# Interface mutations in a minibinder for a GyrI-like protein

The starting design was a helical, 76-residue minibinder set against the helices and loops of a GyrI-like small molecule binding domain-containing protein from Bacillaceae. All structures and outcomes here were predicted, not measured.

Target sequence: MKKVETKPLKTHDHRKIHKNIYQMKQGNTMIQELPALKFVSQRMVTSYHMEWDGHPEPKDEKWIAWKVANQLKQITKKELAYKFKRMPPEIVWHKKDKNGKWIVDQMLLVADCVTDAMYDRAIEKVKKNLRVNELPKITFVKTKPTLCAQIFHLGHYRDTKESLRKLTSELEEKGYHAIGAHREIYLKPAMACYPPEKCETIIRVKVEKVE

Starting binder: MTEEEKIVEYLFADAKQSEDEELYELTKELDKFVKSGKKVDKKKLEKFIDKIADEISDYGDLAFFMKVKKKLLERQ

Computed backbone of the complex, before any changes:
């Protein structure tokens, strides 16, 4: 019997699938409803914002959500023949603790086809691979469609204040106000060796119309 | 051990731990290229390197790989 030759799987790039919220130009702002999305999320206390010395590498144990998301990539590829690309990390900046460190959620978007059962299996696989009984505070987050505003920031992530001020000013002019913590999406981060002037970040915040 | 040899080791470990066969095969190709010392078309090399970058799931490994990418491209 002749062996059937298999085709390479198409790689689904969720930045292209959701290009209206992941592809922006310098200085542009947008207000729009985000679709329902799925994330692997890790609650962390981090000093990441406090120092960058050229080539910071987060320790693997600290960034466990990356390992969980990677297992989900393997699971959907194997079980559904659905291959999806690694997504840029997203950080929700909640507040500083008493030591000046930030309480954040580090989030990674995953494919819509990921189920709770797949997530549970990915968690167990990561525990096995790391030889641990427990993982840090990691959750599977499923969002509802949500009205958000966002702005594209070109440059060092420490210089986001002007972009945040511009976004806030435009929101006020249009009769919107921000709800909750802002989110930063690191399209081209310094950790991937982009020089400061070439780093690209989307700053996003949930909004509601005032009047 | 050179940075090129180190990143190849890290990527093999990453591919094994995550059971990512595509990353493993790309890493084998990278290893062969690094060991050969051959010069190749810069655009072709960059396309290959970007394909590897898209498969890397550890952000620390990605940061290190992007540093090695720069060195490999400058060498051509």
């Amino acid at each position: 019997m002749k062996k059937v030759e298999t085709k390479p799987l198409k790689t689904h790039d969720h930045r292209k699938i959701h290009k209206n919220i992941y592809q922006m130009k310098q200085g542009n702002t947008m207000i729009q409803e985000l679709p329902a999305l799925k994330f692997v999320s890790q609650r962390m206390v981090t000093s990441y914002h406090m120092e960058w010395d050229g080539h910071p590498e987060p320790k693997d144990e600290k960034w466990i959500a990356w390992k969980v998301a990677n297992q989900l990539k393997q699971i959907t590829k194997k079980e559904l023949a659905y291959k999806f690309k690694r997504m840029p990390p997203e950080i929700v900046w909640h507040k500083k603790d008493k030591n000046g460190k930030w309480i954040v959620d580090q989030m990674l978007l995953v494919a819509d086809c990921v189920t709770d059962a797949m997530y549970d299996r990915a968690i167990e696989k990561v525990k096995k691979n790391l030889r641990v009984n427990e993982l840090p505070k990691i959750t599977f987050v499923k969002t509802k469609p949500t009205l958000c505003a966002q702005i594209f920031h070109l440059g060092h992530y420490r210089d986001t204040k002007e972009s945040l001020r511009k976004l806030t000013s435009e929101l006020e002019e249009k009769g919107y106000h921000a709800i909750g913590a802002h989110r930063e999406i690191y399209l081209k981060p310094a950790m991937a060796c982009y020089p400061p002037e070439k780093c690209e970040t989307i700053i996003r915040v949930k909004v509601e119309k005032v009047e | 051990m050179t940075e090129e040899e180190k990143i190849v080791e890290y990527l093999f470990a990453d591919a094994k731990q995550s059971e990512d066969e595509e990353l493993y095969e790309l890493t084998k190709e990278l290893d062969k290229f690094v060991k050969s010392g051959k010069k190749v078309d810069k655009k072709k090399l960059e396309k290959f390197i970007d394909k590897i970058a898209d498969e890397i799931s550890d952000y620390g490994d990605l940061a290190f790989f992007m540093k090695v990418k720069k060195k490999l491209l400058e060498r051509q």

The binder's polar stretch from Q17 to E22 reached target K67, N70, K77, K83, K125 and N129. Binder D54 and E55 paired with target lysines, while A53 and I56 made backbone hydrogen bonds to target R86. On helix 4, Y59, A63 and M66 covered a hydrophobic target patch around W66, M191 and A192.

## Round 1: Q to I at position 17

Versus the starting design, the I17 variant was predicted to bind equally well, and was not kept. Isoleucine lost this helix 1 position's hydrogen bond to target K67, but kept the backbone bond to N129 and packed against it, perhaps an even trade.

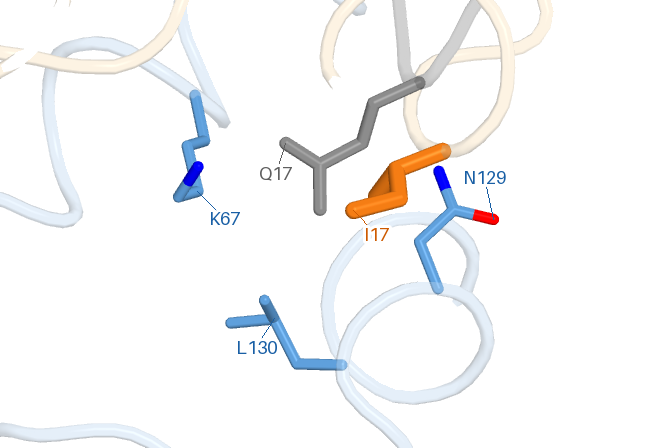
Q to I at position 17, with the old side chain gray, the new one orange, and target K67, N129 and L130 blue. Only one of the repeated predictions is pictured each time, with dashes for its possible hydrogen bonds; a bond that most other predictions lack is treated as absent in the text.

## Round 2: S to V at position 57, Y to N at position 59

The model indicated greatly impaired binding for this pair, with no reliable pose. Loop residue S57 had hydrogen-bonded to target N70, and Y59 had rested on target W66, P89 and M191. Losing either the serine hydroxyl or the aromatic ring could have hurt.

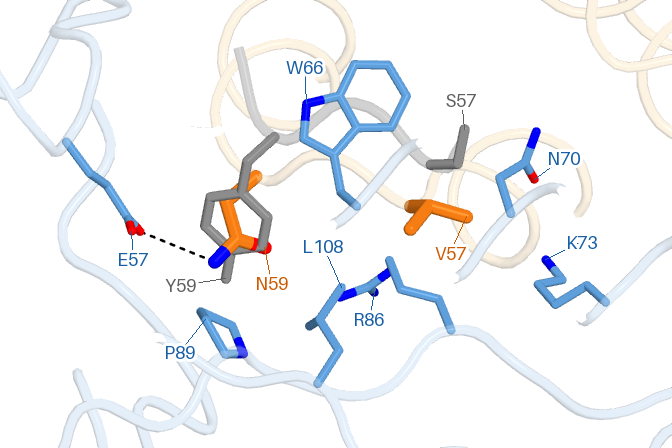
S to V at position 57 and Y to N at position 59, with target W66, N70 and P89.

## Round 3: Y to V at position 59

For predicted binding, V59 alone was detrimental, and the binder's placement became uncertain. In this background, the smaller valine may have failed to replace tyrosine's packing on the hydrophobic patch.

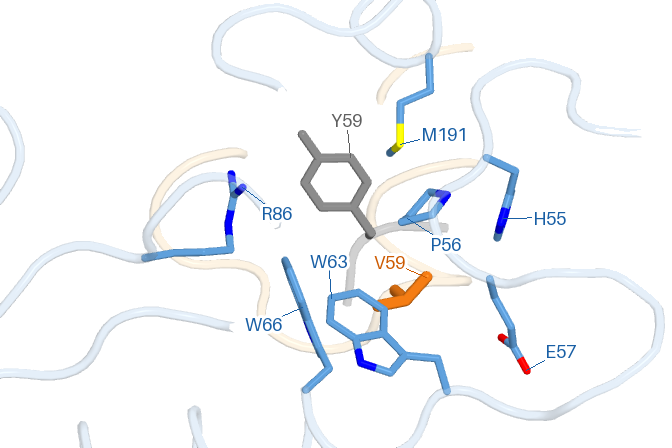
Y to V at position 59, with target W63, W66 and M191.

## Round 4: I to L at position 56, L to V at position 62

Carrying L56 and V62, the binder was expected to be much weaker and could not be placed confidently. I56 had bonded to target R86 through backbone, while L62 on helix 4 only grazed it. Those contacts did not explain so large a loss from conservative mutations.

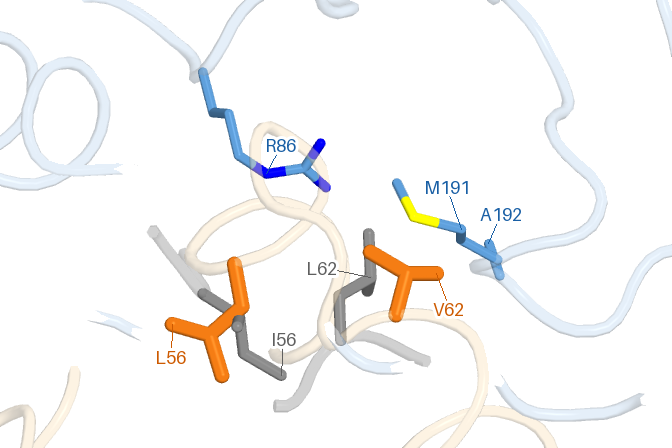
I to L at position 56 and L to V at position 62, overlaid on the earlier pose with target R86, M191 and A192.

## Round 5: L to Q at position 62, M to L at position 66

Swapped into the starting design, Q62 and L66 severely impaired modelled binding, leaving no dependable pose. M66 had packed against target A192. A polar amide at 62 or a branched side chain at 66 may have fitted this patch poorly.

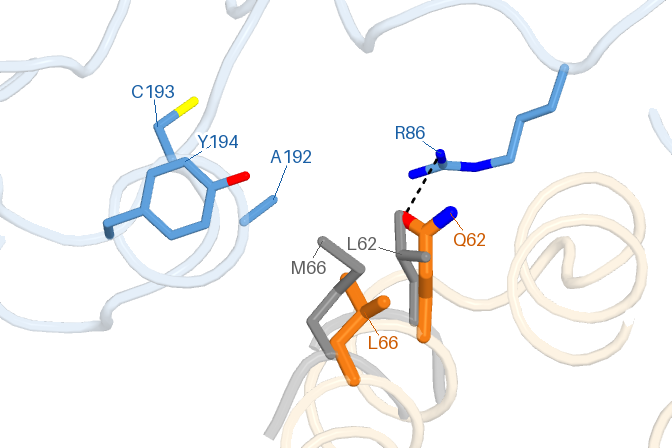
L to Q at position 62 and M to L at position 66, with target R86, A192 and C193.

## Round 6: D to Q at position 54, E to Y at position 55

Versus the starting design, this variant was predicted to be far weaker, its placement unresolved. The two helix 3 acids had formed salt bridges with target K85 and K83, so removing their charges plausibly cost attraction to this basic surface.

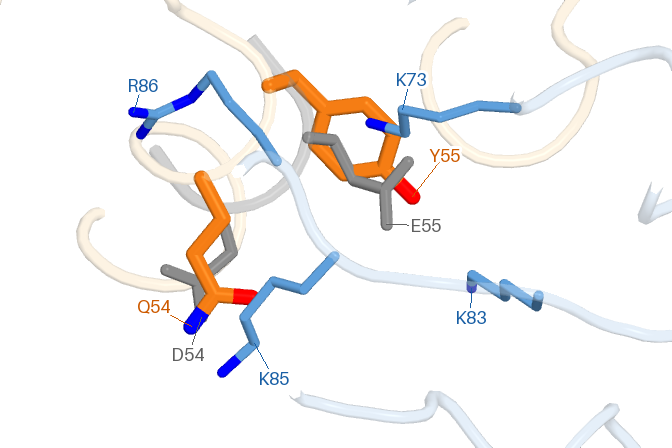
D to Q at position 54 and E to Y at position 55, overlaid on the earlier pose with target K83 and K85.

## Round 7: Q to R at position 17, E to D at position 19

The model indicated improved binding, making this variant the current lead. R17 kept the backbone bond to target N129 but brought positive charge near K67. In the loop, D19 bonded to target K78, whereas E19 had paired with K125. Binder K69 gained packing on target C193, while A63 and M66 lost their packing. Neither mutation could be credited separately.

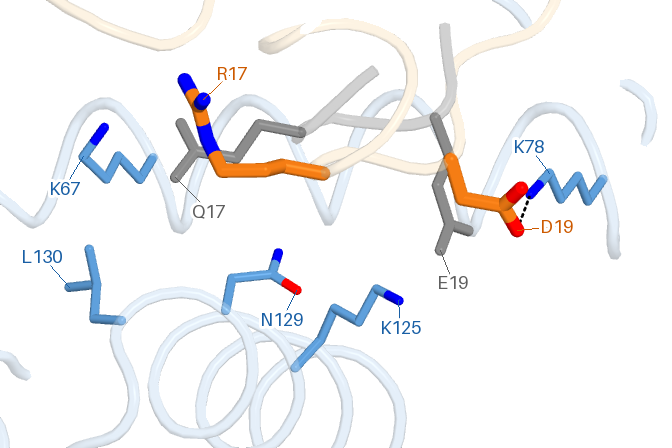
Q to R at position 17 and E to D at position 19, with target K67, K78, K125 and N129.

## Round 8: D to E at position 19, I to L at position 49

For predicted binding, this pair was detrimental. E19 returned from target K78 to K125, and binder I56 and K69 lost contacts with target W66 and C193. Position 49 on helix 3 made no steady target contact either way, so any effect from it was presumably indirect.

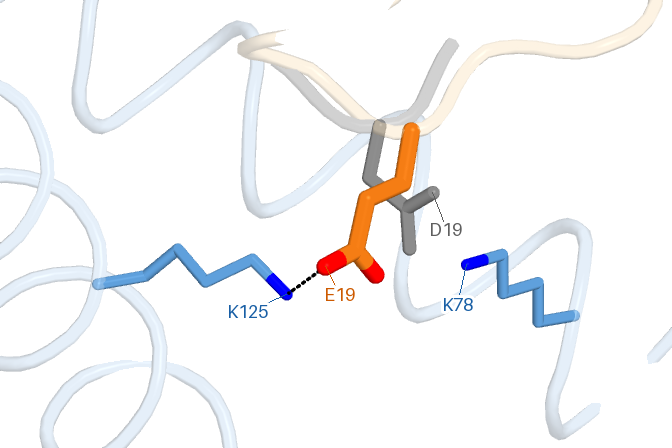
D to E at position 19, with target K78 and K125.

## Round 9: L to Y at position 62

Carrying Y62, the binder was predicted to be much stronger and became the current lead. Leucine had packed on target W66 and M191; tyrosine lay against W66 and R86. Its broad ring probably suited both the tryptophan and arginine's flat, charged end.

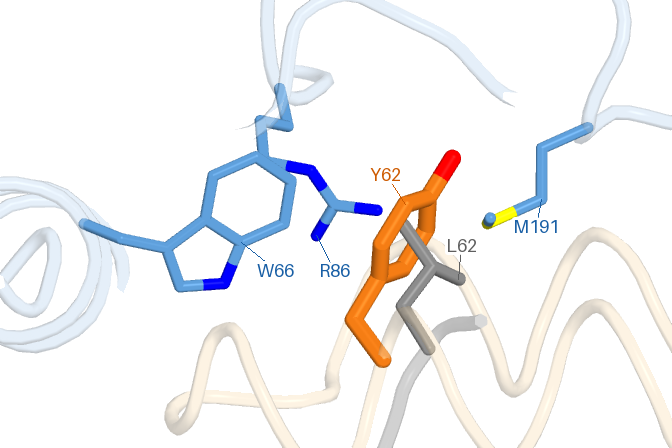
L to Y at position 62, with target W66, R86 and M191.

## Round 10: R to E at position 17, Y to R at position 62

Swapped into the current lead, these mutations sharply impaired computed binding, and no trustworthy pose emerged. E17 should have eased repulsion from target K67, which made R62 the likelier cause: it replaced the ring with positive charge beside target R86.

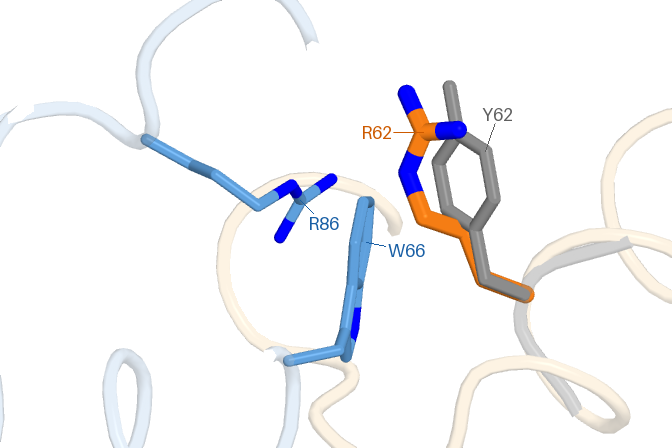
Y to R at position 62, overlaid on the earlier pose with target W66 and R86.

## Round 11: D to Y at position 19, A to W at position 63

Versus the current lead, this variant was modelled as far weaker, without a settled pose. Tyrosine removed the charge that by then paired D19 with target K125. A63 had only brushed target E57, and tryptophan may have been too bulky there.

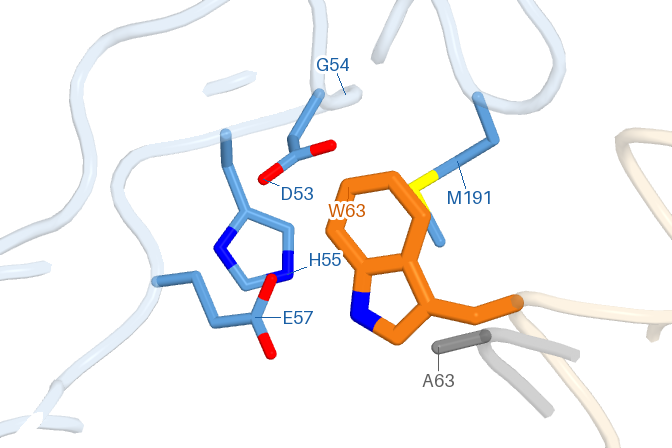
A to W at position 63, with target H55, E57 and M191.

## Round 12: D to N at position 20, Y to V at position 59

The model indicated improved binding, and both mutations joined the current lead. Loop position 20 exchanged a hydrogen bond to target Q74 for packing. V59 lost tyrosine's contacts with target H55, kept W63 and W66, and added P56 and E57, while binder Y62 gained M191. Since valine had hurt in round 3, its effect may have depended on Y62, or N20 may have outweighed it.

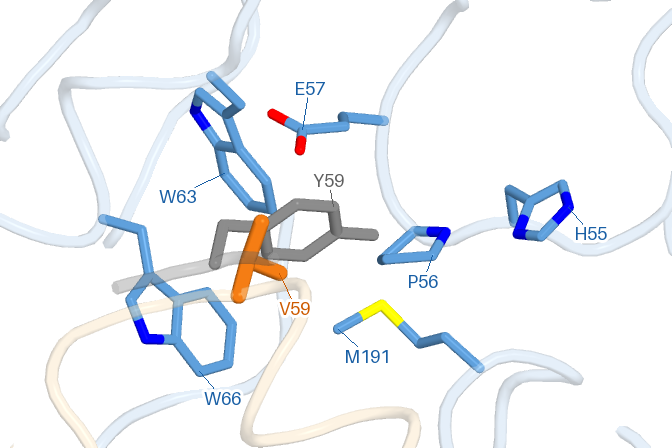
Y to V at position 59, with target H55, P56, W63 and W66.

## Round 13: D to E at position 19

For predicted binding, E19 was neutral, so D19 stayed. Both acids formed a salt bridge with target K125. This suggested that round 8's loss came from L49 or from the different background.

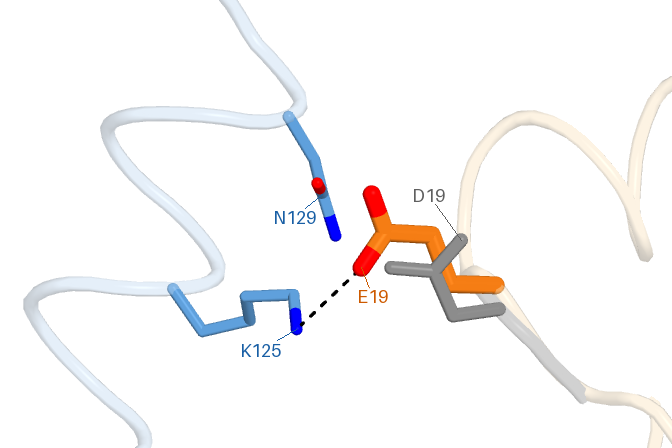
D to E at position 19, with target K125 and N129.

## Round 14: S to Q at position 18, A to F at position 53

Carrying Q18 and F53, the binder was expected to be far weaker. Q18 on helix 1 lost serine's backbone bonds to target Q71 and Q74, while F53 kept the backbone bond to R86. Added bulk may have strained the fit, though the contacts did not explain the size of the drop.

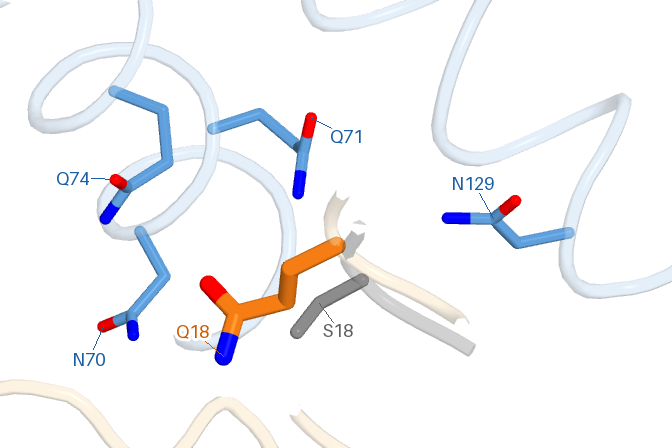
S to Q at position 18, with target N70, Q71 and Q74.

## Round 15: R to Q at position 17, S to T at position 18

Swapped into the current lead, this pair boosted predicted binding and was kept. Q17 added packing and a second hydrogen bond with target N129, and binder N20 and E55 gained hydrogen bonds to Q74. T18 also lost serine's backbone bonds, so those appeared dispensable.

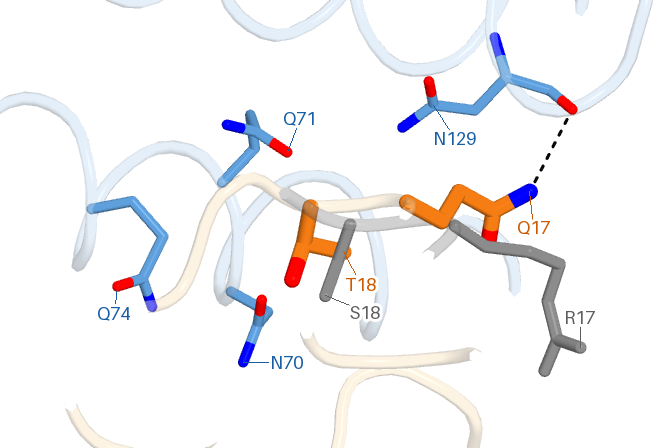
R to Q at position 17 and S to T at position 18, with target Q71, Q74 and N129.

## Round 16: T to S at position 18, A to K at position 63

Versus the current lead, this variant was predicted to be weaker. S18 regained a backbone bond to target Q71, and K63 packed on target W52 and M191 and paired with E57. However, binder Q17 and N20 each lost a hydrogen bond and V59 left target W63, perhaps outweighing those gains.

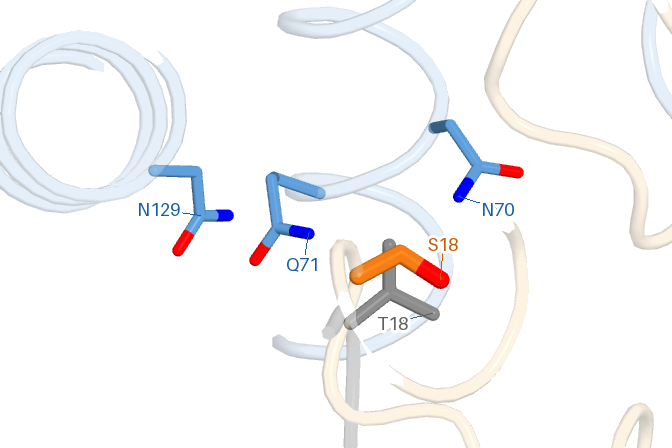
T to S at position 18, with target N70, Q71 and N129.

## Round 17: K to R at position 67

The model indicated essentially unaltered binding, so binder K67 stayed. Both long, basic side chains reached from helix 4 to pack against target C193, and losing a backbone bond between binder D54 and target R86 had no evident cost.

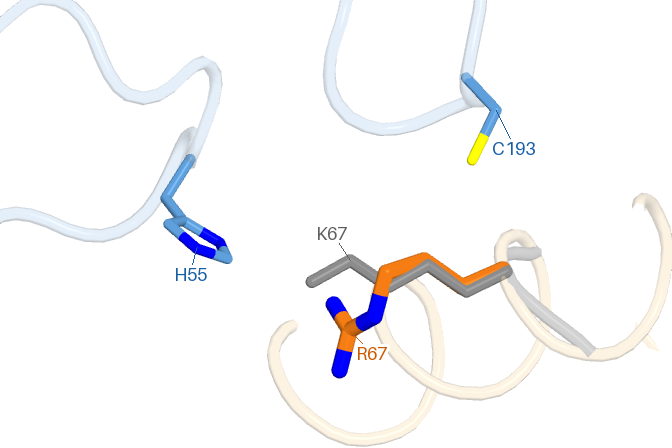
K to R at position 67, with target H55 and C193.

## What this target wants from a binder

The best design came from round 15 and was predicted to bind far better than the start. It carried T18, D19, N20, V59 and Y62, with position 17 back at glutamine.

Final binder: MTEEEKIVEYLFADAKQTDNEELYELTKELDKFVKSGKKVDKKKLEKFIDKIADEISDVGDYAFFMKVKKKLLERQ

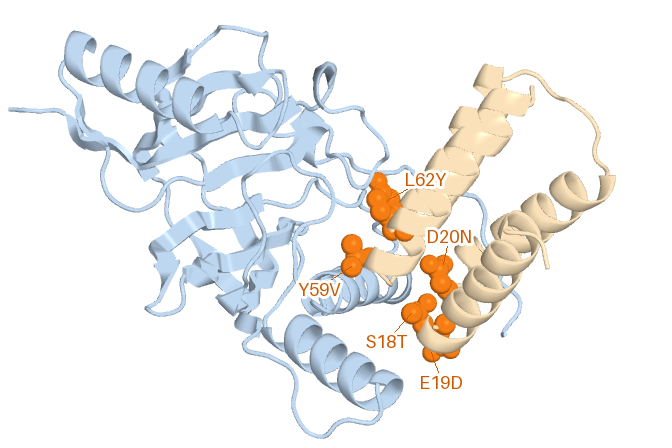
The final complex, with the target pale blue, the binder pale orange, and side chains differing from the start as orange spheres.

The predictions favored tyrosine at binder position 62, against target W66 and R86, the clearest single gain. Hydrophobic V59 and M66 flanked it, covering target W63, M191 and A192. The favored design also met the target's lysines with acids at 19, 22, 54, 55 and 58, held target R86 through backbone bonds at 53, 54 and 56, and placed neutral amides at 17 and 20 against target N129 and Q74.

The predictions disfavored variants that removed acids at 19, 54 and 55, put large side chains at 18, 53 or 63, or placed valine, glutamine or arginine at 62. All those warnings came from paired mutations, so the blame at any one position remained uncertain.